# Reading a nanobody interface with TsaE

The target is TsaE from Candidatus Berkelbacteria, a protein involved in making the tRNA modification threonylcarbamoyladenosine. The site lies near its N-terminus, where a short strand runs into a helix bearing both charged and hydrophobic side chains.

Target sequence: MDYISSSTKETEKLAQKFLNLKPNARLIGLSGDLGSGKTVFVKGVAKELGINKNITSPTFVVEKIYQHKSGKLIHIDAYRLSSFSDLEVLGFNELLSDKKNIIMIEWPELVFSQYPETMEIIKFSYVNEKQRKISW

Starting nanobody: EVKLVESGGGLVQPGGSLRLSCAASGSTFEDLDYGWYRQTPGKQRDLVADILASGQIIYGDSVKGRFTISRDNTKNTVYLQMNSLKPEDTAVYYCYGFDEDGKGYWGQGTQVTVSS

In silico complex, binder last:
């Protein structure tokens, strides 16, 4: 599916729609250029889960964990990482083993040479100054 | 609160046409996204067509060029015009609505059977 988003609000709505249509998604990769709407998509998922905190990119801290009613939302930005073993140091395997958790990774191509079959990949691309293409 | 009721399904020969209708009630019609999804037994629901509140329309690859989604705000109804029907189009067709608060709504489904 290829959607065009013309605002941060539309991107958040698409994220809520994604989770509504794929309620069993637990590992989600967000692939796309800087400023393409990846973190805004995470905000949309957080909103669907009832998380009221501001979601900001964890580029420098790498990982942020948010508690919600049913489990945790883990937001990872792999921009400064280079391999899967960097992800393991963050406790990725332990976080993934808890089926109540939802893990969202920006720049998943930097830490996975081959995506797990259970991983949902959301692709982001620039259309123009006001518009992004969001695909899954 | 939002209720979606599909109609217009039935038995049709290959190459034929059908028009599905989805009547919506319980909310402001033009504020929702709507879509048609279809399901064969033992499989997940597949996108047929989405029509967003923004006016954006998306089709599934297998129906592109044959199916047309539209909405009529005066009748609070979404339509799916299905032309050049094939046996592989046989499925239960579901209307789907999605509001600004992130809540999704499904109709009961209507059977479409394309028999050779």
């Amino acid at each position: 599916m290829d959607y065009i988003s013309s605002s941060t609000k539309e991107t958040e709505k698409l994220a809520q729609k994604f989770l509504n249509l794929k309620p069993n998604a637990r590992l989600i990769g967000l692939s796309g250029d800087l400023g393409s709407g990846k973190t805004v998509f995470v905000k949309g998922v957080a909103k669907e889960l009832g998380i009221n905190k501001n979601i900001t990119s964890p580029t420098f801290v790498v990982e942020k964990i948010y508690q919600h009613k049913s489990g945790k939302l883990i937001h990872i930005d792999a921009y400064r990482l280079s391999s899967f073993s960097d992800l393991e140091v963050l406790g990725f395997n332990e976080l993934l083993s808890d089926k109540k958790n939802i893990i969202m990774i920006e720049w998943p191509e930097l830490v996975f040479s081959q995506y797990p079959e259970t991983m949902e990949i959301i692709k982001f691309s620039y259309v123009n100054e006001k518009q992004r293409k969001i695909s899954w | 609160e939002v209720k979606l009721v599909e109609s217009g399904g039935g038995l049709v020969q290959p190459g034929g046409s059908l028009r599905l209708s989805c009547a919506a009630s319980g909310s402001t019609f033009e504020d929702l996204d709507y879509g048609w999804y279809r399901q064969t037994p033992g499989k997940q629901r597949d996108l047929v067509a989405d029509i967003l509140a923004s006016g954006q329309i998306i089709y599934g690859d297998s129906v592109k060029g044959r199916f047309t989604i539209s909405r009529d705000n005066t009748k609070n109804t979404v339509y799916l015009q299905m032309n050049s029907l094939k046996p592989e189009d046989t499925a239960v067709y579901y209307c789907y609505g999605f509001d600004e608060d992130g809540k999704g709504y499904w109709g009961q489904g209507t059977q479409v059977t394309v028999s050779s």

Every structure here, like every effect on binding, is computed rather than measured. Residues are numbered sequentially along each chain, not by an antibody scheme.

At the start, the binder's CDR2 meets target Tyr3 and Ile4 on the strand. CDR1 pairs with target Lys13 and Lys17, CDR3 lies against the same helix, and framework residues cover target Met1 and Leu21. Each variant is made from the best design so far, called the parent.

## The loops along the helix

The first variant is D33T+L52E+Y96I+D99E. In the parent, binder Asp33 forms salt bridges with target Lys13 and Lys17, Leu52 rests on target Tyr3, Tyr96 covers target Leu21, and Asp99 grazes target Lys13. What are these swaps likely to do to binding?

Likely diminish it greatly, and no reliable pose emerges. Lost salt bridges and a charge at a hydrophobic contact are plausible causes, but the four swaps cannot be separated.

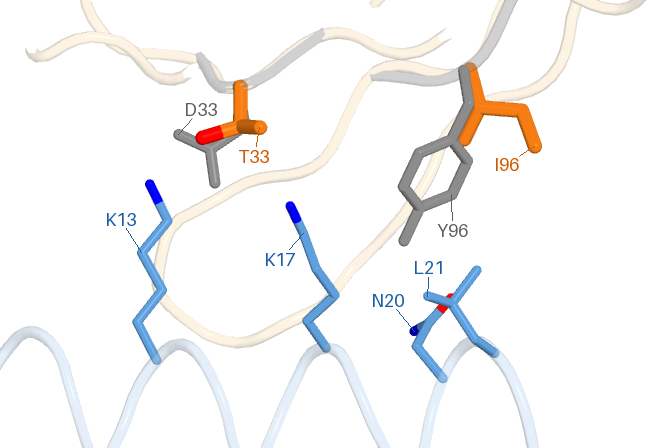
Y96I and D33T are overlaid on the parent's pose, with old side chains in gray, new ones in orange, and target Lys13, Lys17, Asn20 and Leu21 in blue. Here and below, any dashes link polar atoms that lie close in one sampled model; the text goes by what most predictions agree on, which may be fewer bonds.

In L52F+S54I+Y96G+F98Y, binder Leu52 and Tyr96, which touch target Tyr3 and Leu21, change again. Binder Ser54 has no lasting contact, while Phe98 lies across target Lys13, Gln16, Lys17 and Asn20. Can this set be regarded as beneficial for engaging the target?

No, it is predicted to be highly detrimental, and the binder cannot be placed with confidence. Glycine may leave a gap over target Leu21, though any of the swaps could contribute.

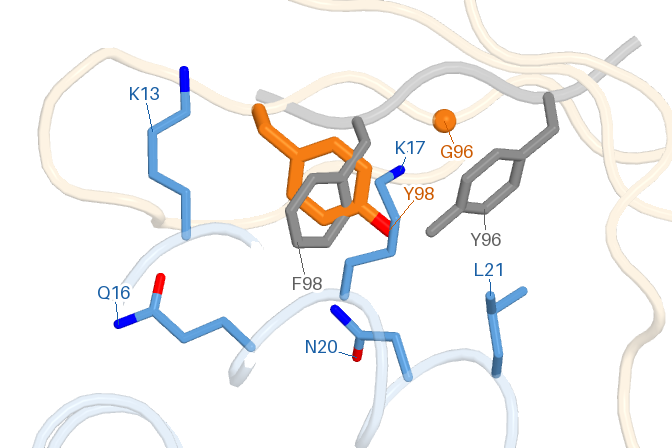
F98Y and Y96G appear with target Lys13, Gln16, Lys17, Asn20 and Leu21.

D31E lengthens an acidic CDR1 side chain that only brushes target Lys13. What is its predicted effect on binding?

Neutral. Binder Glu31 makes the same faint contact, suggesting that extra reach offers little here. The swap is not kept.

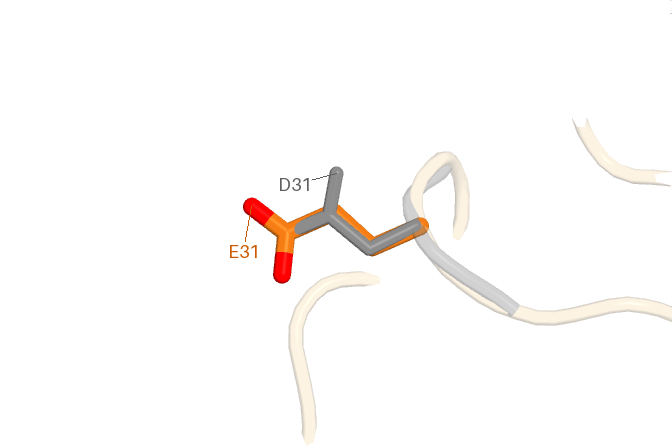
D31E is shown with no target residue close enough to draw.

## The strand and the neighboring lysines

Q56K replaces binder Gln56 in CDR2, which lies against target Ile4 and hydrogen-bonds to its backbone. What is the swap likely to do to binding?

Likely diminish it sharply, leaving no dependable pose. An amide can both donate and accept hydrogen bonds, whereas lysine's charged tip only donates and may be a poor match for this stretch of backbone.

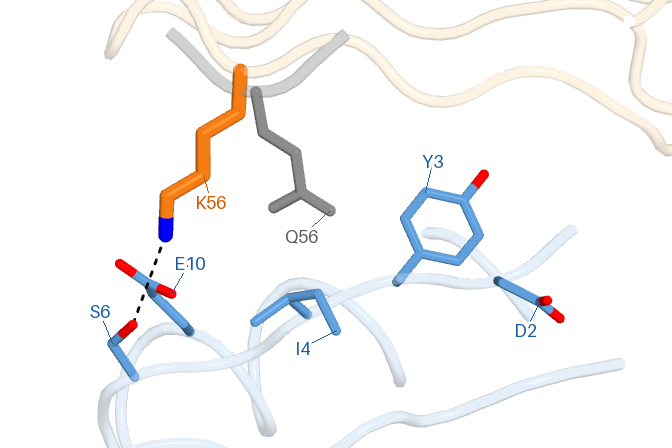
Q56K is shown beside target Asp2, Tyr3, Ile4, Ser6 and Glu10.

D33R reverses the charge of the CDR1 residue paired with target Lys13 and Lys17. Can it be regarded as beneficial?

No, predicted binding is far worse, and the pose becomes uncertain. Arginine probably turns attraction to the two lysines into repulsion.

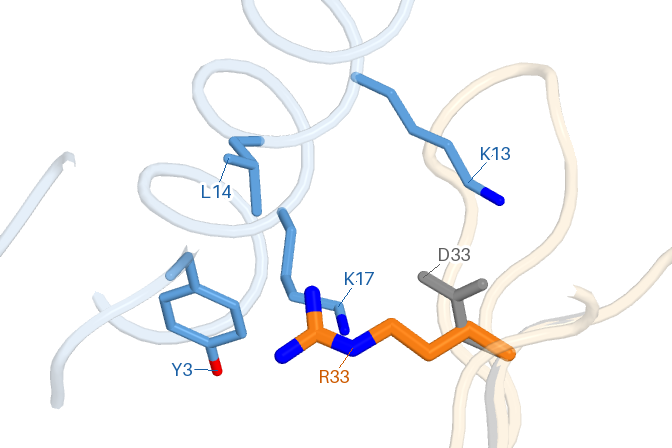
D33R is overlaid on the parent's pose near target Tyr3, Lys13, Leu14 and Lys17.

D50T changes the CDR2 aspartate that hydrogen-bonds to target Tyr3. What is the expected effect on binding?

Negative, and strongly so, with no trustworthy pose. Threonine can form hydrogen bonds too, but its shorter, uncharged side chain probably cannot stand in for the carboxylate.

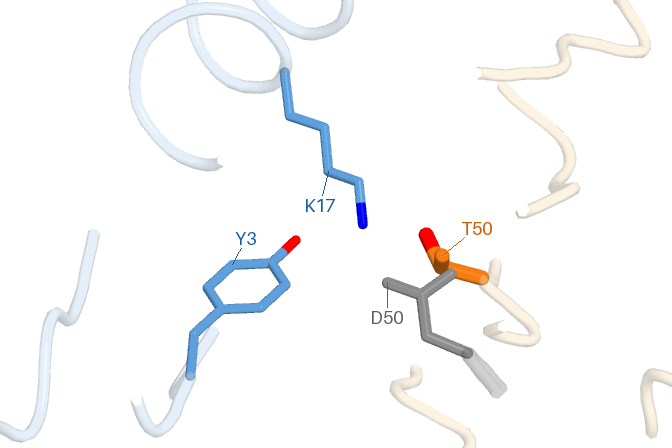
D50T appears with target Tyr3 and Lys17.

## The aromatic contacts on the helix

Y96M puts a flexible chain in place of the CDR3 ring resting on target Leu21. What is it likely to do to binding?

Likely little or nothing, so the parent stays. Binder Met96 only skims target Lys17, Asn20 and Leu21. Elsewhere, the binder loses its Asp33 salt bridge to target Lys17, its Leu52 packing against target Tyr3, and its Gly102 backbone hydrogen bond to target Asn20. The contacts do not explain why this costs so little.

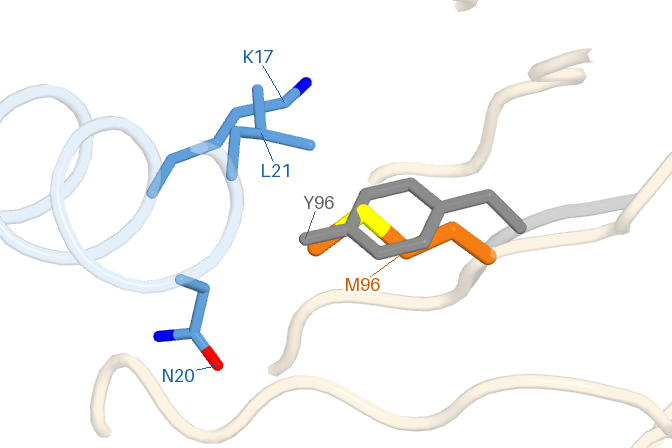
Y96M is shown with target Lys17, Asn20 and Leu21.

D33Y+Q56W+Y96S+F98D alters the binder's contacts with, respectively, the target's lysine pair, Ile4, Leu21 and the helix face from Lys13 to Asn20. Can this combination be considered beneficial?

No, it is predicted to be very detrimental, and no convincing pose is found. Removing salt bridges, an amide and two packed rings probably disrupts too much, although no single swap can be blamed.

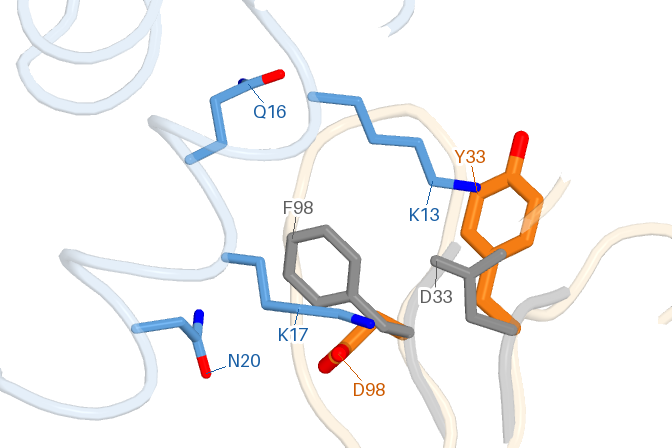
F98D and D33Y are overlaid on the parent's pose beside target Lys13, Gln16, Lys17 and Asn20.

## CDR2 and the middle of the site

A53D adds a negative charge in CDR2, where binder Ala53 has no consistent target contact. What is the predicted effect on binding?

Positive, and this variant becomes the parent. Binder Asp53 forms a salt bridge with target Lys13, probably helping Asp33 complement the positive patch. Meanwhile, target Asn20 trades its hydrogen bond with the backbone of binder Gly102 for one with binder Tyr96.

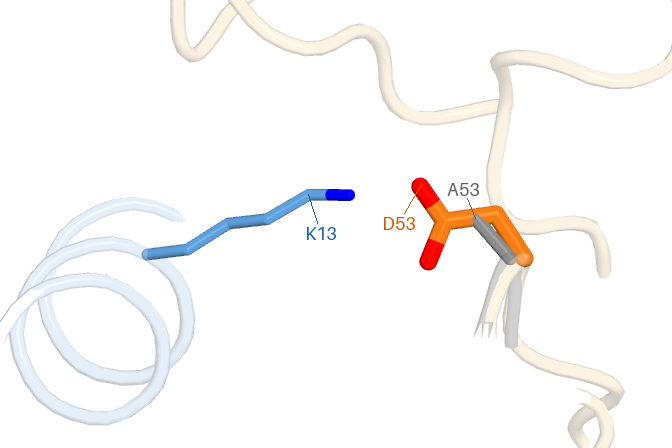
A53D is shown with target Lys13.

Q56F puts an aromatic ring where the binder's glutamine touches target Ile4 and bonds to its backbone. What is this likely to do to binding?

Likely weaken it severely, with no reliable placement of the binder. Phenylalanine offers packing but cannot make that hydrogen bond. Together with Q56K, this suggests that the position depends on glutamine's particular shape and polar chemistry.

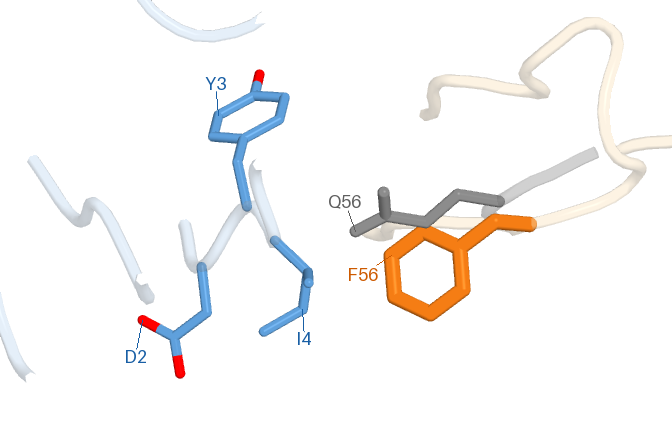
Q56F appears beside target Asp2, Tyr3 and Ile4.

F98Y, now on its own, adds a hydroxyl to the CDR3 ring spanning target Lys13, Gln16, Lys17 and Asn20. Can it be regarded as beneficial for engagement?

No, it is predicted to be detrimental and is dropped. Binder Tyr98 hydrogen-bonds to target Asn20, but its packing narrows to Lys17. In the framework, Arg45 gains a hydrogen bond to the backbone of target Asn20, and Leu47 reaches target Leu21 and Trp136. However, binder Asp53 loses its salt bridge, and Asp33 and Leu52 lose packing against target Lys17 and Tyr3. Accommodating the hydroxyl seems to cost more than the new contacts repay.

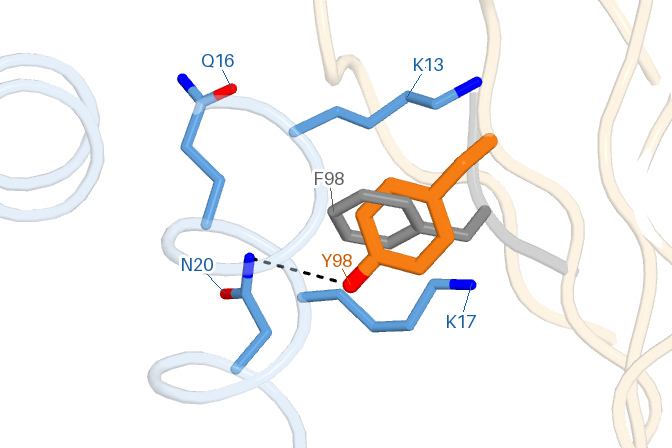
F98Y is shown against target Lys13, Gln16, Lys17 and Asn20.

I58V trims one carbon from a CDR2 side chain that leans on target Tyr3. How is binding expected to respond?

Positively, and the swap joins A53D in the parent. Binder Val58 touches target Met1 and Asp2 as well as Tyr3. Binder Arg45 bonds to the backbone of target Asn20 and meets Pro23, and binder Leu47 reaches target Leu21, while binder Tyr96 loses its hydrogen bond. The smaller side chain may let the surfaces settle closer together.

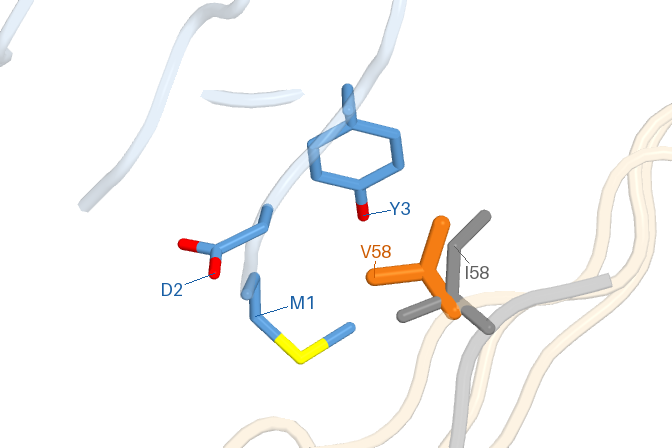
I58V appears with target Met1, Asp2 and Tyr3.

## The tip of CDR3

D101N removes the charge from binder Asp101, whose backbone hydrogen-bonds to target Gln16 in this parent. What is it likely to do to binding?

Likely nothing, and the parent is unchanged. Binder Asn101 keeps the same bond, presumably because a backbone contact depends little on which of these similar side chains is attached.

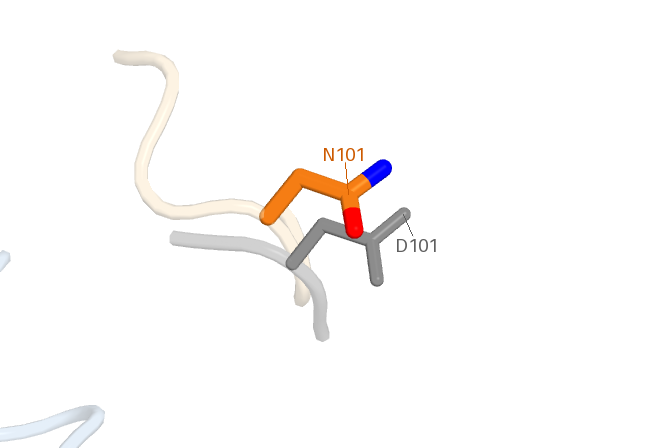
D101N is shown with no target residue near enough to draw.

K103G removes the side chain of binder Lys103, which has no regular contact with the target. Can that be regarded as beneficial?

Yes, it is predicted to be beneficial and is carried forward. Binder Gly103 only grazes target Asn20, but the pose shifts. Binder Tyr96 regains its hydrogen bond to target Asn20, while binder Glu100 meets target Lys13 and bonds through its backbone to target Gln16. The Arg45 and Leu47 contacts that the binder gained with I58V disappear. Glycine's flexibility may help the loop settle, or losing a positive charge may help near a lysine-rich helix.

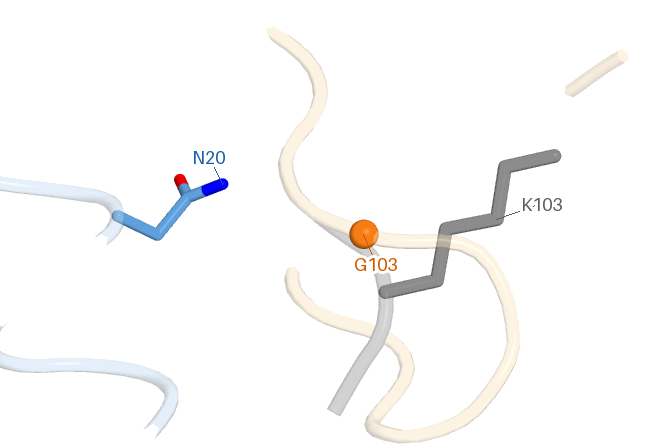
K103G is shown near target Asn20.

D99Y+E100M+D101N+G102K changes four consecutive binder residues. Of these, only Glu100 now makes steady contacts, with target Lys13 and Gln16. What is the predicted effect on binding?

Positive, and all four swaps are kept. Binder Met100 lies along target Lys9, Glu12 and Lys13, and binder Asn101 bonds to target Gln16 through both backbone and side chain. Binder Asp33 adds packing against target Lys13, while the new Tyr99 and Lys102 find no steady partner. Methionine may suit the hydrocarbon stems of those charged target residues, but the credit belongs to the set, especially as D101N alone was neutral in an earlier parent.

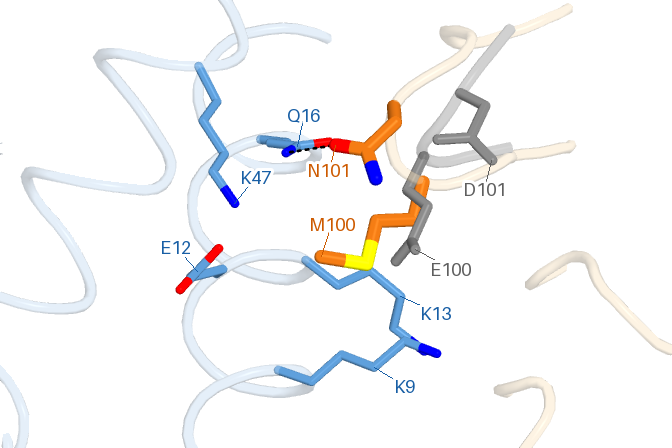
E100M and D101N appear with target Lys9, Glu12, Lys13, Gln16 and Lys47.

## The whole interface

The best design overall carries A53D+I58V+D99Y+E100M+D101N+G102K+K103G. Its predicted binding is far better than that of the starting nanobody, and its interface is modelled with confidence.

Final sequence: EVKLVESGGGLVQPGGSLRLSCAASGSTFEDLDYGWYRQTPGKQRDLVADILDSGQIVYGDSVKGRFTISRDNTKNTVYLQMNSLKPEDTAVYYCYGFYMNKGGYWGQGTQVTVSS

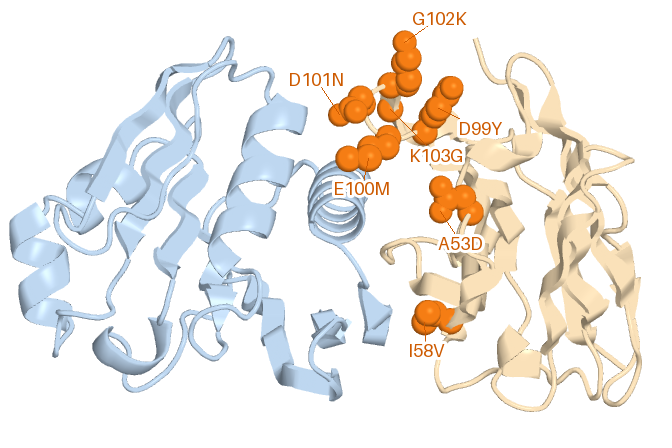
The final complex shows the target in pale blue and the binder in pale orange, with side chains that differ from the start as orange spheres.

Opposite target Lys13 and Lys17, the predictions favor acidic side chains. Binder Asp33 pairs with both, Asp53 with Lys13, and Asp50 with Lys17 while also hydrogen-bonding to target Tyr3. Along the strand, they favor the amide of binder Gln56 against the backbone of target Ile4, with aliphatic Leu52 and compact Val58 on target Tyr3.

On the helix, they favor an unadorned phenyl ring at binder position 98. Binder Tyr37, Tyr96 and Trp106 cover target Leu21, although methionine is tolerated at 96. At the CDR3 tip, they favor glycine at 103 and, as part of a combined change, hydrophobic Met100 beside hydrogen-bonding Asn101.

The predictions argue against arginine at binder position 33, threonine at 50, lysine or phenylalanine at 56, tyrosine at 98, and replacing several central contacts at once. They favor keeping that core while adjusting charge, size and flexibility around it.